Researcher: The target is a MarR family protein from Prevotellaceae, and the site is a largely helical surface with polar residues around a hydrophobic patch.

The target sequence is: MDKNTICKIRDIYRAISVFEDTFEAQFSLSINEAMLLCTLSEEGDMTSGDIARALGVLPSIASKLIRQVEDKHFVHRVMGQRDHRQMNFSLSEEGARKLEIIKCNEFEIPNVLKEVL

The starting design, a 64-residue minibinder, is: MSIYDELKEAMRSEDPEMAVLQLYEKHKDRKKEIRQAVKRYVREEGVKNIQQLLTLAILYELAQ

Structure prediction before any mutation:
Amino acid sequence: MDKNTICKIRDIYRAISVFEDTFEAQFSLSINEAMLLCTLSEEGDMTSGDIARALGVLPSIASKLIRQVEDKHFVHRVMGQRDHRQMNFSLSEEGARKLEIIKCNEFEIPNVLKEVL
Amino acid sequence: MSIYDELKEAMRSEDPEMAVLQLYEKHKDRKKEIRQAVKRYVREEGVKNIQQLLTLAILYELAQ
């Protein structure tokens, strides 16, 4: 792997780190937390397993993300219709308003990431 | 299997970052097709989490 390639990979890591830090500073949630809210907005109520699959993350990571957004009141629990022990998660009104704020605010994406998106 | 199909499998794998590096090494003479596969993946599958964005961006940059 040549020196130019290593520098390019380093620049991508730095761009992702800046994107995460600035997003969280502006909106008070991580990018993955925002993607969780978007998923619930688009798909409706989901189990933790459904969320893990939709976000492409391990079940333990999904559980942590769910707890974080639940603590912020963006998501709440609802019981499954057939099995009351089954836990579904639903986007709250506060979560929906948070998504609207994110959609309405211009957020600068690092140029190197814009080529991918 | 197309490069795009291989990319979808790589992104579903247990270690997507390693899988896309292997995909790049396998197809490094076809860089334009790799870049097209990344753009198609973003359009059709979407970016589901920040780690996926990182993985796709690395592959795209390697294939420049």

How do they meet?

Modeller: Mainly through the binder's fourth helix, which lies along target Ile9, Ile12, Tyr13, Ile16 and Phe19. Its third helix reaches the target's C-terminal end, and the connecting loop meets target Leu55 to Val57. Nothing here is assayed; structures and effects on binding are all computed. Each substitution is made on the incumbent, the best design so far.

Researcher: Does M18A favour binding or disfavour it?

Modeller: It favours predicted binding, so Ala18 enters the incumbent. Neither methionine nor alanine at this second-helix position keeps steady contact with the target, so the contacts don't explain the gain.

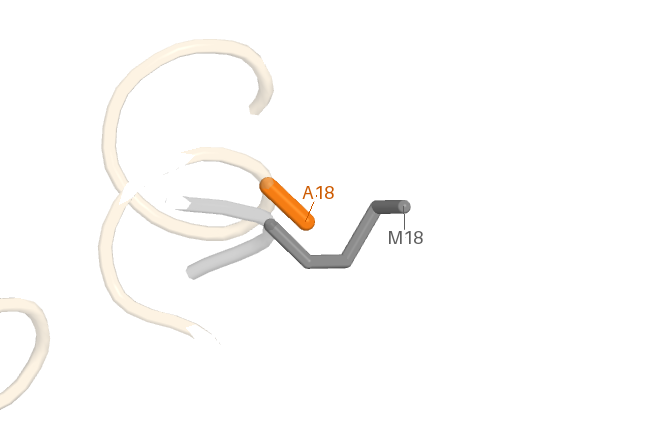
M18A, with no target residue near enough to draw; close-ups show the old side chain gray, the new one orange and target residues blue. These views use one predicted model apiece and draw its polar contacts as dashes; a bond that most other predictions lack is treated as absent in the text.

Researcher: Is binding enhanced by the L62Y variant?

Modeller: No, it is predicted to be greatly diminished. Leu62, late in the fourth helix, rests against target Thr5 and Lys8, whereas tyrosine meets Met1 and Ile9. Binder Glu17 also loses its hydrogen bond to target Tyr13, and binder Leu54 leaves target Ile12. The bulky ring may shift the helix.

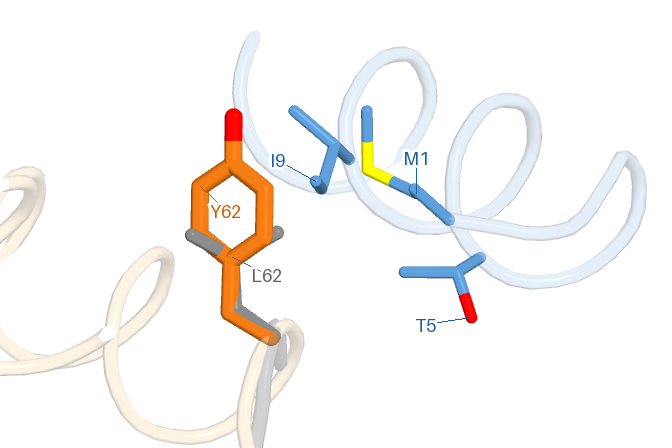
L62Y with target Met1, Thr5 and Ile9, the old binder laid onto the new pose.

Researcher: True or false: L54K would cost the binder some binding.

Modeller: True, and the predicted loss is large. Leu54, in the fourth helix, nestles among target Ile12, Tyr13 and Ile16. Lysine keeps only Ile16, and binder Leu53 parts from target Phe19. A charge probably suits this hydrophobic patch poorly.

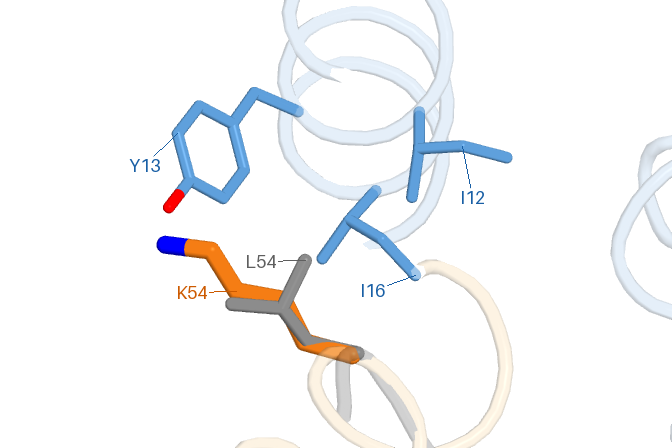
L54K with target Ile12, Tyr13 and Ile16.

Researcher: Your verdict on Q51E: a help, a hindrance, or neither?

Modeller: A help to predicted binding, and it is carried forward. Gln51, early in the fourth helix, has no lasting target contact, while glutamate hydrogen-bonds to target Asn32. A carboxylate is a good hydrogen-bond acceptor, which plausibly accounts for the gain.

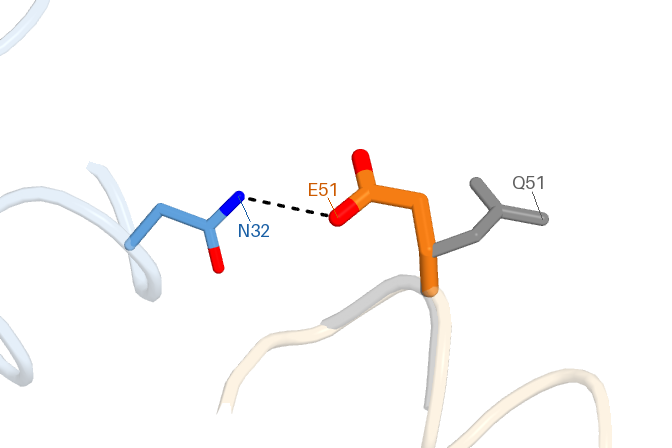
Q51E with target Asn32.

Researcher: With Glu51 in the binder, would L54K disrupt binding?

Modeller: Yes, modelled binding is badly disrupted. Lysine again holds target Ile16 but gives up Ile12 and Tyr13. Binder Ile58 picks up that tyrosine, but packing against target Lys8, Asn32 and Val116 is lost elsewhere, suggesting a disturbance across the interface.

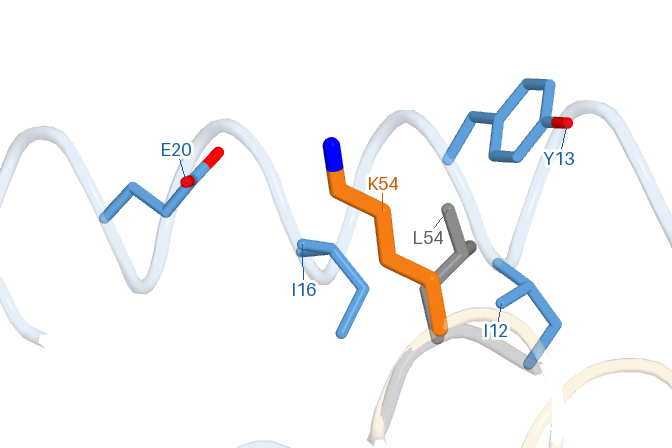
L54K with target Ile12, Tyr13, Ile16 and Glu20.

Researcher: Does V47L favour binding or disfavour it?

Modeller: It strongly disfavours it, by prediction. In the binder's loop, valine and leucine alike only graze target Met35 and Leu117. However, binder Val42 loses target Val116 and Leu117, so the longer side chain may unsettle neighbouring packing.

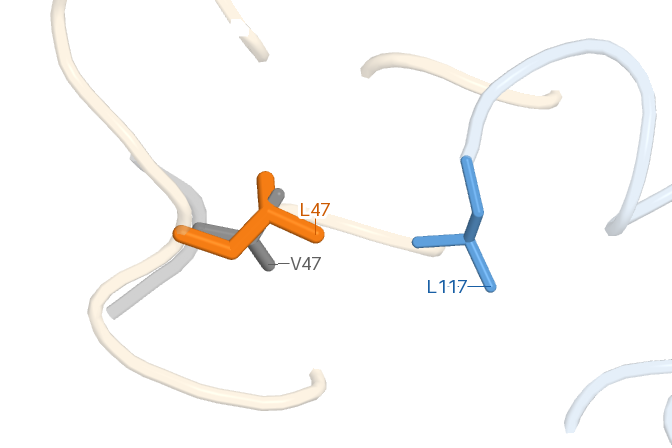
V47L with target Leu117.

Researcher: Is binding enhanced by V47F?

Modeller: No, computed binding falls sharply. Phenylalanine does settle against target Met35, but hydrogen bonds disappear between binder Glu17 and target Tyr13, and between binder Lys39 and the target's Glu115 backbone. Extra bulk here seems to be accommodated at the expense of other contacts.

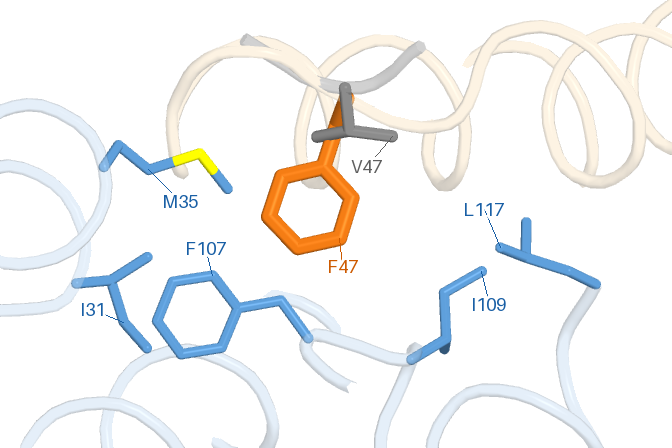
V47F with target Ile31, Met35, Phe107, Ile109 and Leu117.

Researcher: True or false: Q36K would cost some binding.

Modeller: False; it gains predicted binding and becomes the incumbent. Neither residue at this third-helix position touches the target consistently, and binder Val42 loses target Val116, so the contacts leave the improvement unexplained.

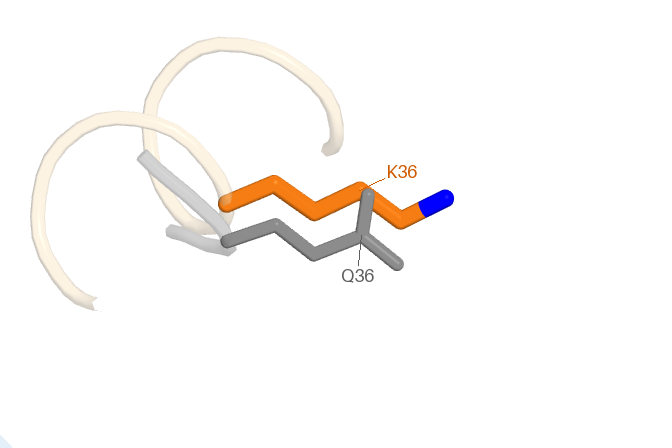
Q36K, with no target residue near enough to draw.

Researcher: Is E51L a help, a hindrance, or neither?

Modeller: A major hindrance, as modelled. Leucine cannot make binder Glu51's hydrogen bond to target Asn32 and finds no steady partner instead. Binder Asn49 also loses its bond to the target's Gly56 backbone. That supports a polar role for position 51.

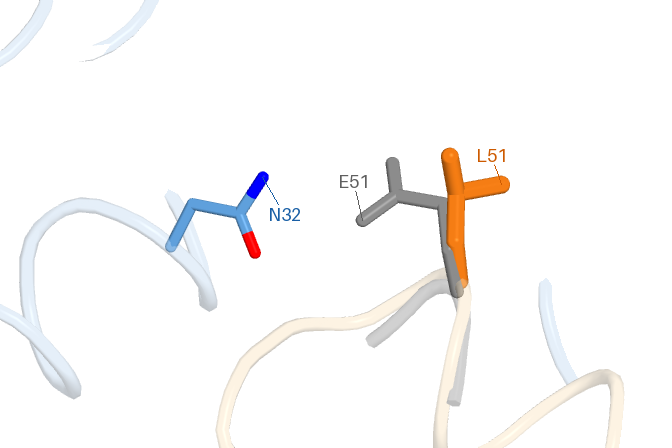
E51L with target Asn32.

Researcher: Would E61L disrupt binding?

Modeller: Yes, severe disruption is predicted. Glu61, in the fourth helix, lies against target Lys8 and Ile12, near the like charge of target Glu115. With leucine, the binder cannot be placed reliably, so its contacts are unknown. Perhaps complementing that lysine outweighs any repulsion.

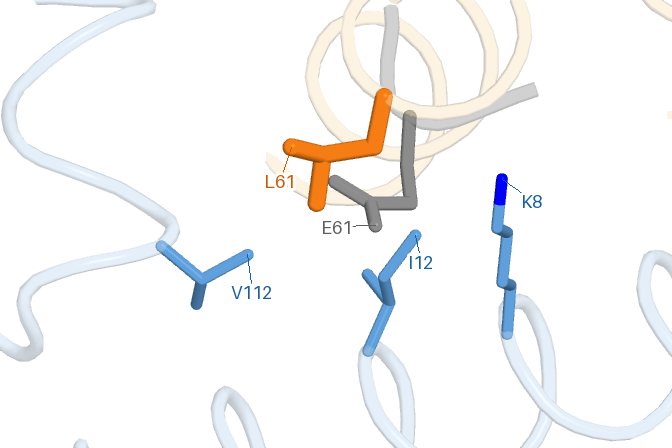
E61L with target Lys8, Ile12 and Val112.

Researcher: Does L56Y favour binding or disfavour it?

Modeller: It heavily disfavours predicted binding. Leu56, in the fourth helix, just brushes target Val116. Tyrosine makes fuller contact there, and binder Leu53 gains target Leu113. These added contacts don't explain the loss.

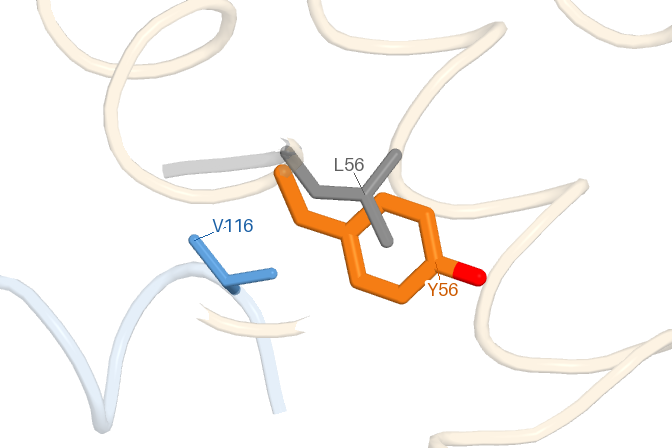
L56Y with target Val116.

Researcher: Is binding enhanced by the K39R variant?

Modeller: No, it is predicted to be diminished. Lys39, in the third helix, hydrogen-bonds to the backbone of target Glu115 and Leu117, while arginine scarcely reaches Glu115. The charge is unchanged, so side-chain geometry probably matters.

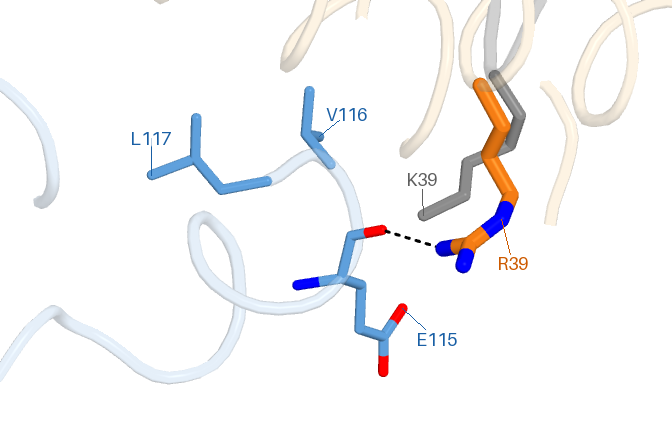
K39R with target Glu115, Val116 and Leu117.

Researcher: True or false: N49K would cost some binding.

Modeller: True, a great deal in the prediction. Asn49, in the binder's loop, hydrogen-bonds to the backbone of target Leu55 and Gly56 and leans on Val57. Lysine retains only the Gly56 bond, while contacts elsewhere come and go. The short amide seems better matched to this stretch of backbone.

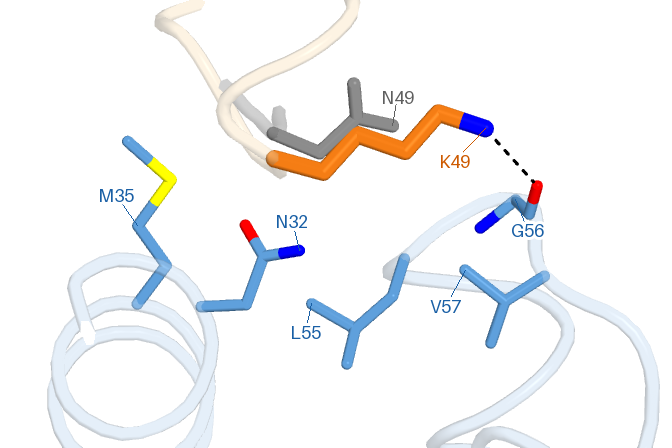
N49K with target Asn32, Met35, Leu55, Gly56 and Val57.

Researcher: What is your verdict on E61H: help, hindrance, or neither?

Modeller: A large hindrance to computed binding. Glutamate sits against target Lys8 and Ile12, but histidine yields no trustworthy arrangement of the complex. Like leucine, it lacks the negative charge, which may be their shared problem.

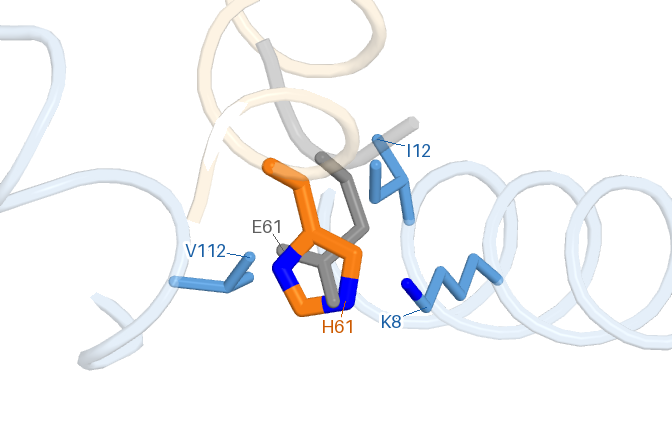
E61H with target Lys8, Ile12 and Val112.

Researcher: Would L21E disrupt binding?

Modeller: Yes, binding is expected to suffer greatly. Leu21, in the second helix, only skims target Met1 and Ile9, yet glutamate leaves the binder's placement uncertain. Such light contacts explain little; leucine might instead support the binder's own fold.

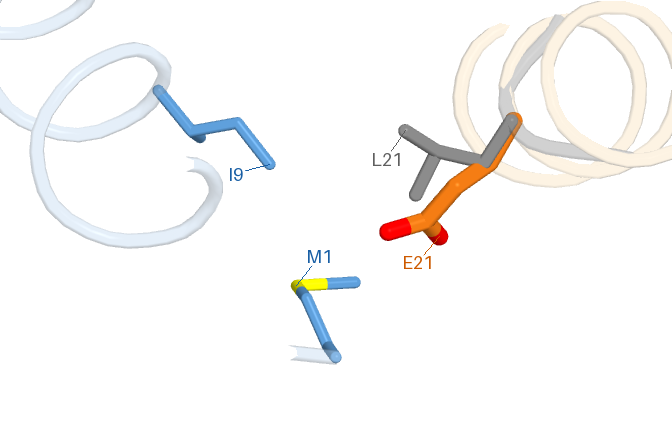
L21E laid onto the earlier design's pose, with target Met1 and Ile9.

Researcher: Does K39E favour binding or disfavour it?

Modeller: It strongly disfavours modelled binding. No dependable pose emerges. Glutamate cannot donate lysine's hydrogen bonds to the backbone of target Glu115 and Leu117, and this acidic end of the target may repel it.

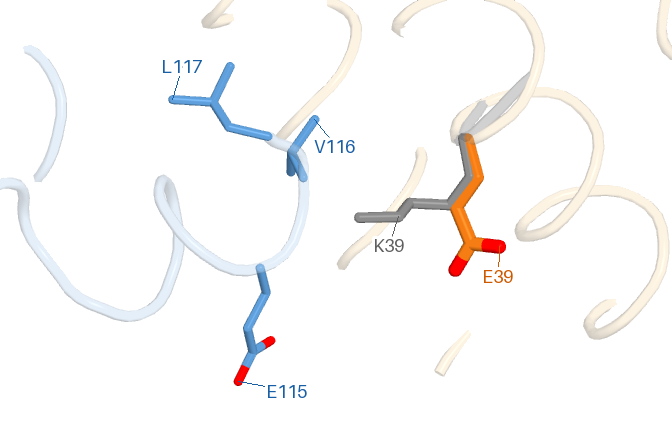
K39E laid onto the earlier design's pose, with target Glu115, Val116 and Leu117.

Researcher: Is binding enhanced by L21D?

Modeller: No, predicted binding is far weaker. Leucine's light touch on target Met1 and Ile9 gives way to an unresolved complex. As with glutamate, an acid may be poorly tolerated in a spot suited to a hydrophobic residue.

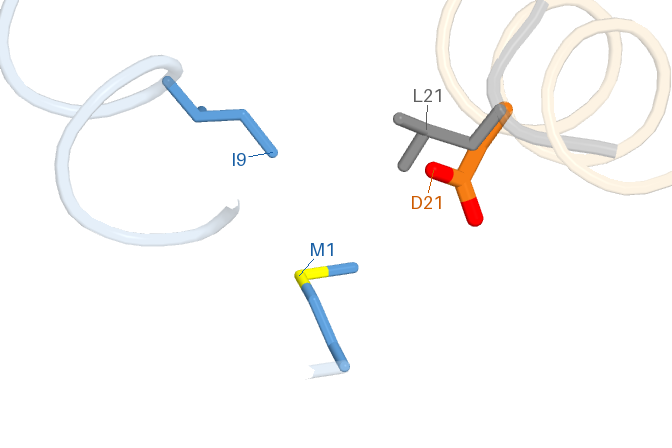
L21D laid onto the earlier design's pose, with target Met1 and Ile9.

Researcher: Which design is best overall?

Modeller: The one carrying M18A, Q51E and Q36K. It is predicted to bind far better than the start, and its interface is modelled with confidence.

Its sequence is: MSIYDELKEAMRSEDPEAAVLQLYEKHKDRKKEIRKAVKRYVREEGVKNIEQLLTLAILYELAQ

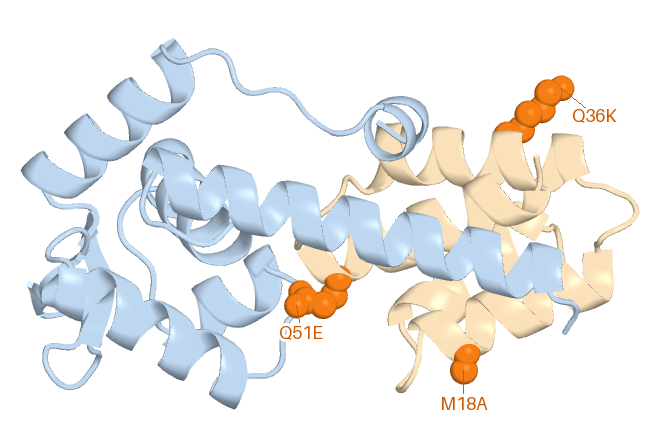
The final complex, target pale blue and binder pale orange, with the M18A, Q36K and Q51E side chains as orange spheres.

Researcher: So what does this target want from a binder?

Modeller: The predictions favour a hydrophobic face on the fourth helix. Binder Ile50, Leu53, Leu54, Ala57 and Ile58 cover the patch around target Ile12, Ile16 and Phe19, with binder Leu62 at its edge and Val42 and Tyr60 against the target's C-terminal end. Of these, only positions 54 and 62 are varied, and leucine fares better at each.

Around that face, they favour specific polar side chains on the binder: Lys39 and Asn49 for hydrogen bonds to target backbone, Glu51 for target Asn32, and Glu61 beside target Lys8. Binder Glu17 adds a bond to target Tyr13, while Ala18 and Lys36 in the binder are favoured without steady target contact.

They argue against lysine at binder position 54, acids at 21, larger residues at 47, 56 or 62, and replacing the polar residues at 39, 49, 51 or 61, even with a change as mild as lysine to arginine. A new contact alone does not ensure better predicted binding.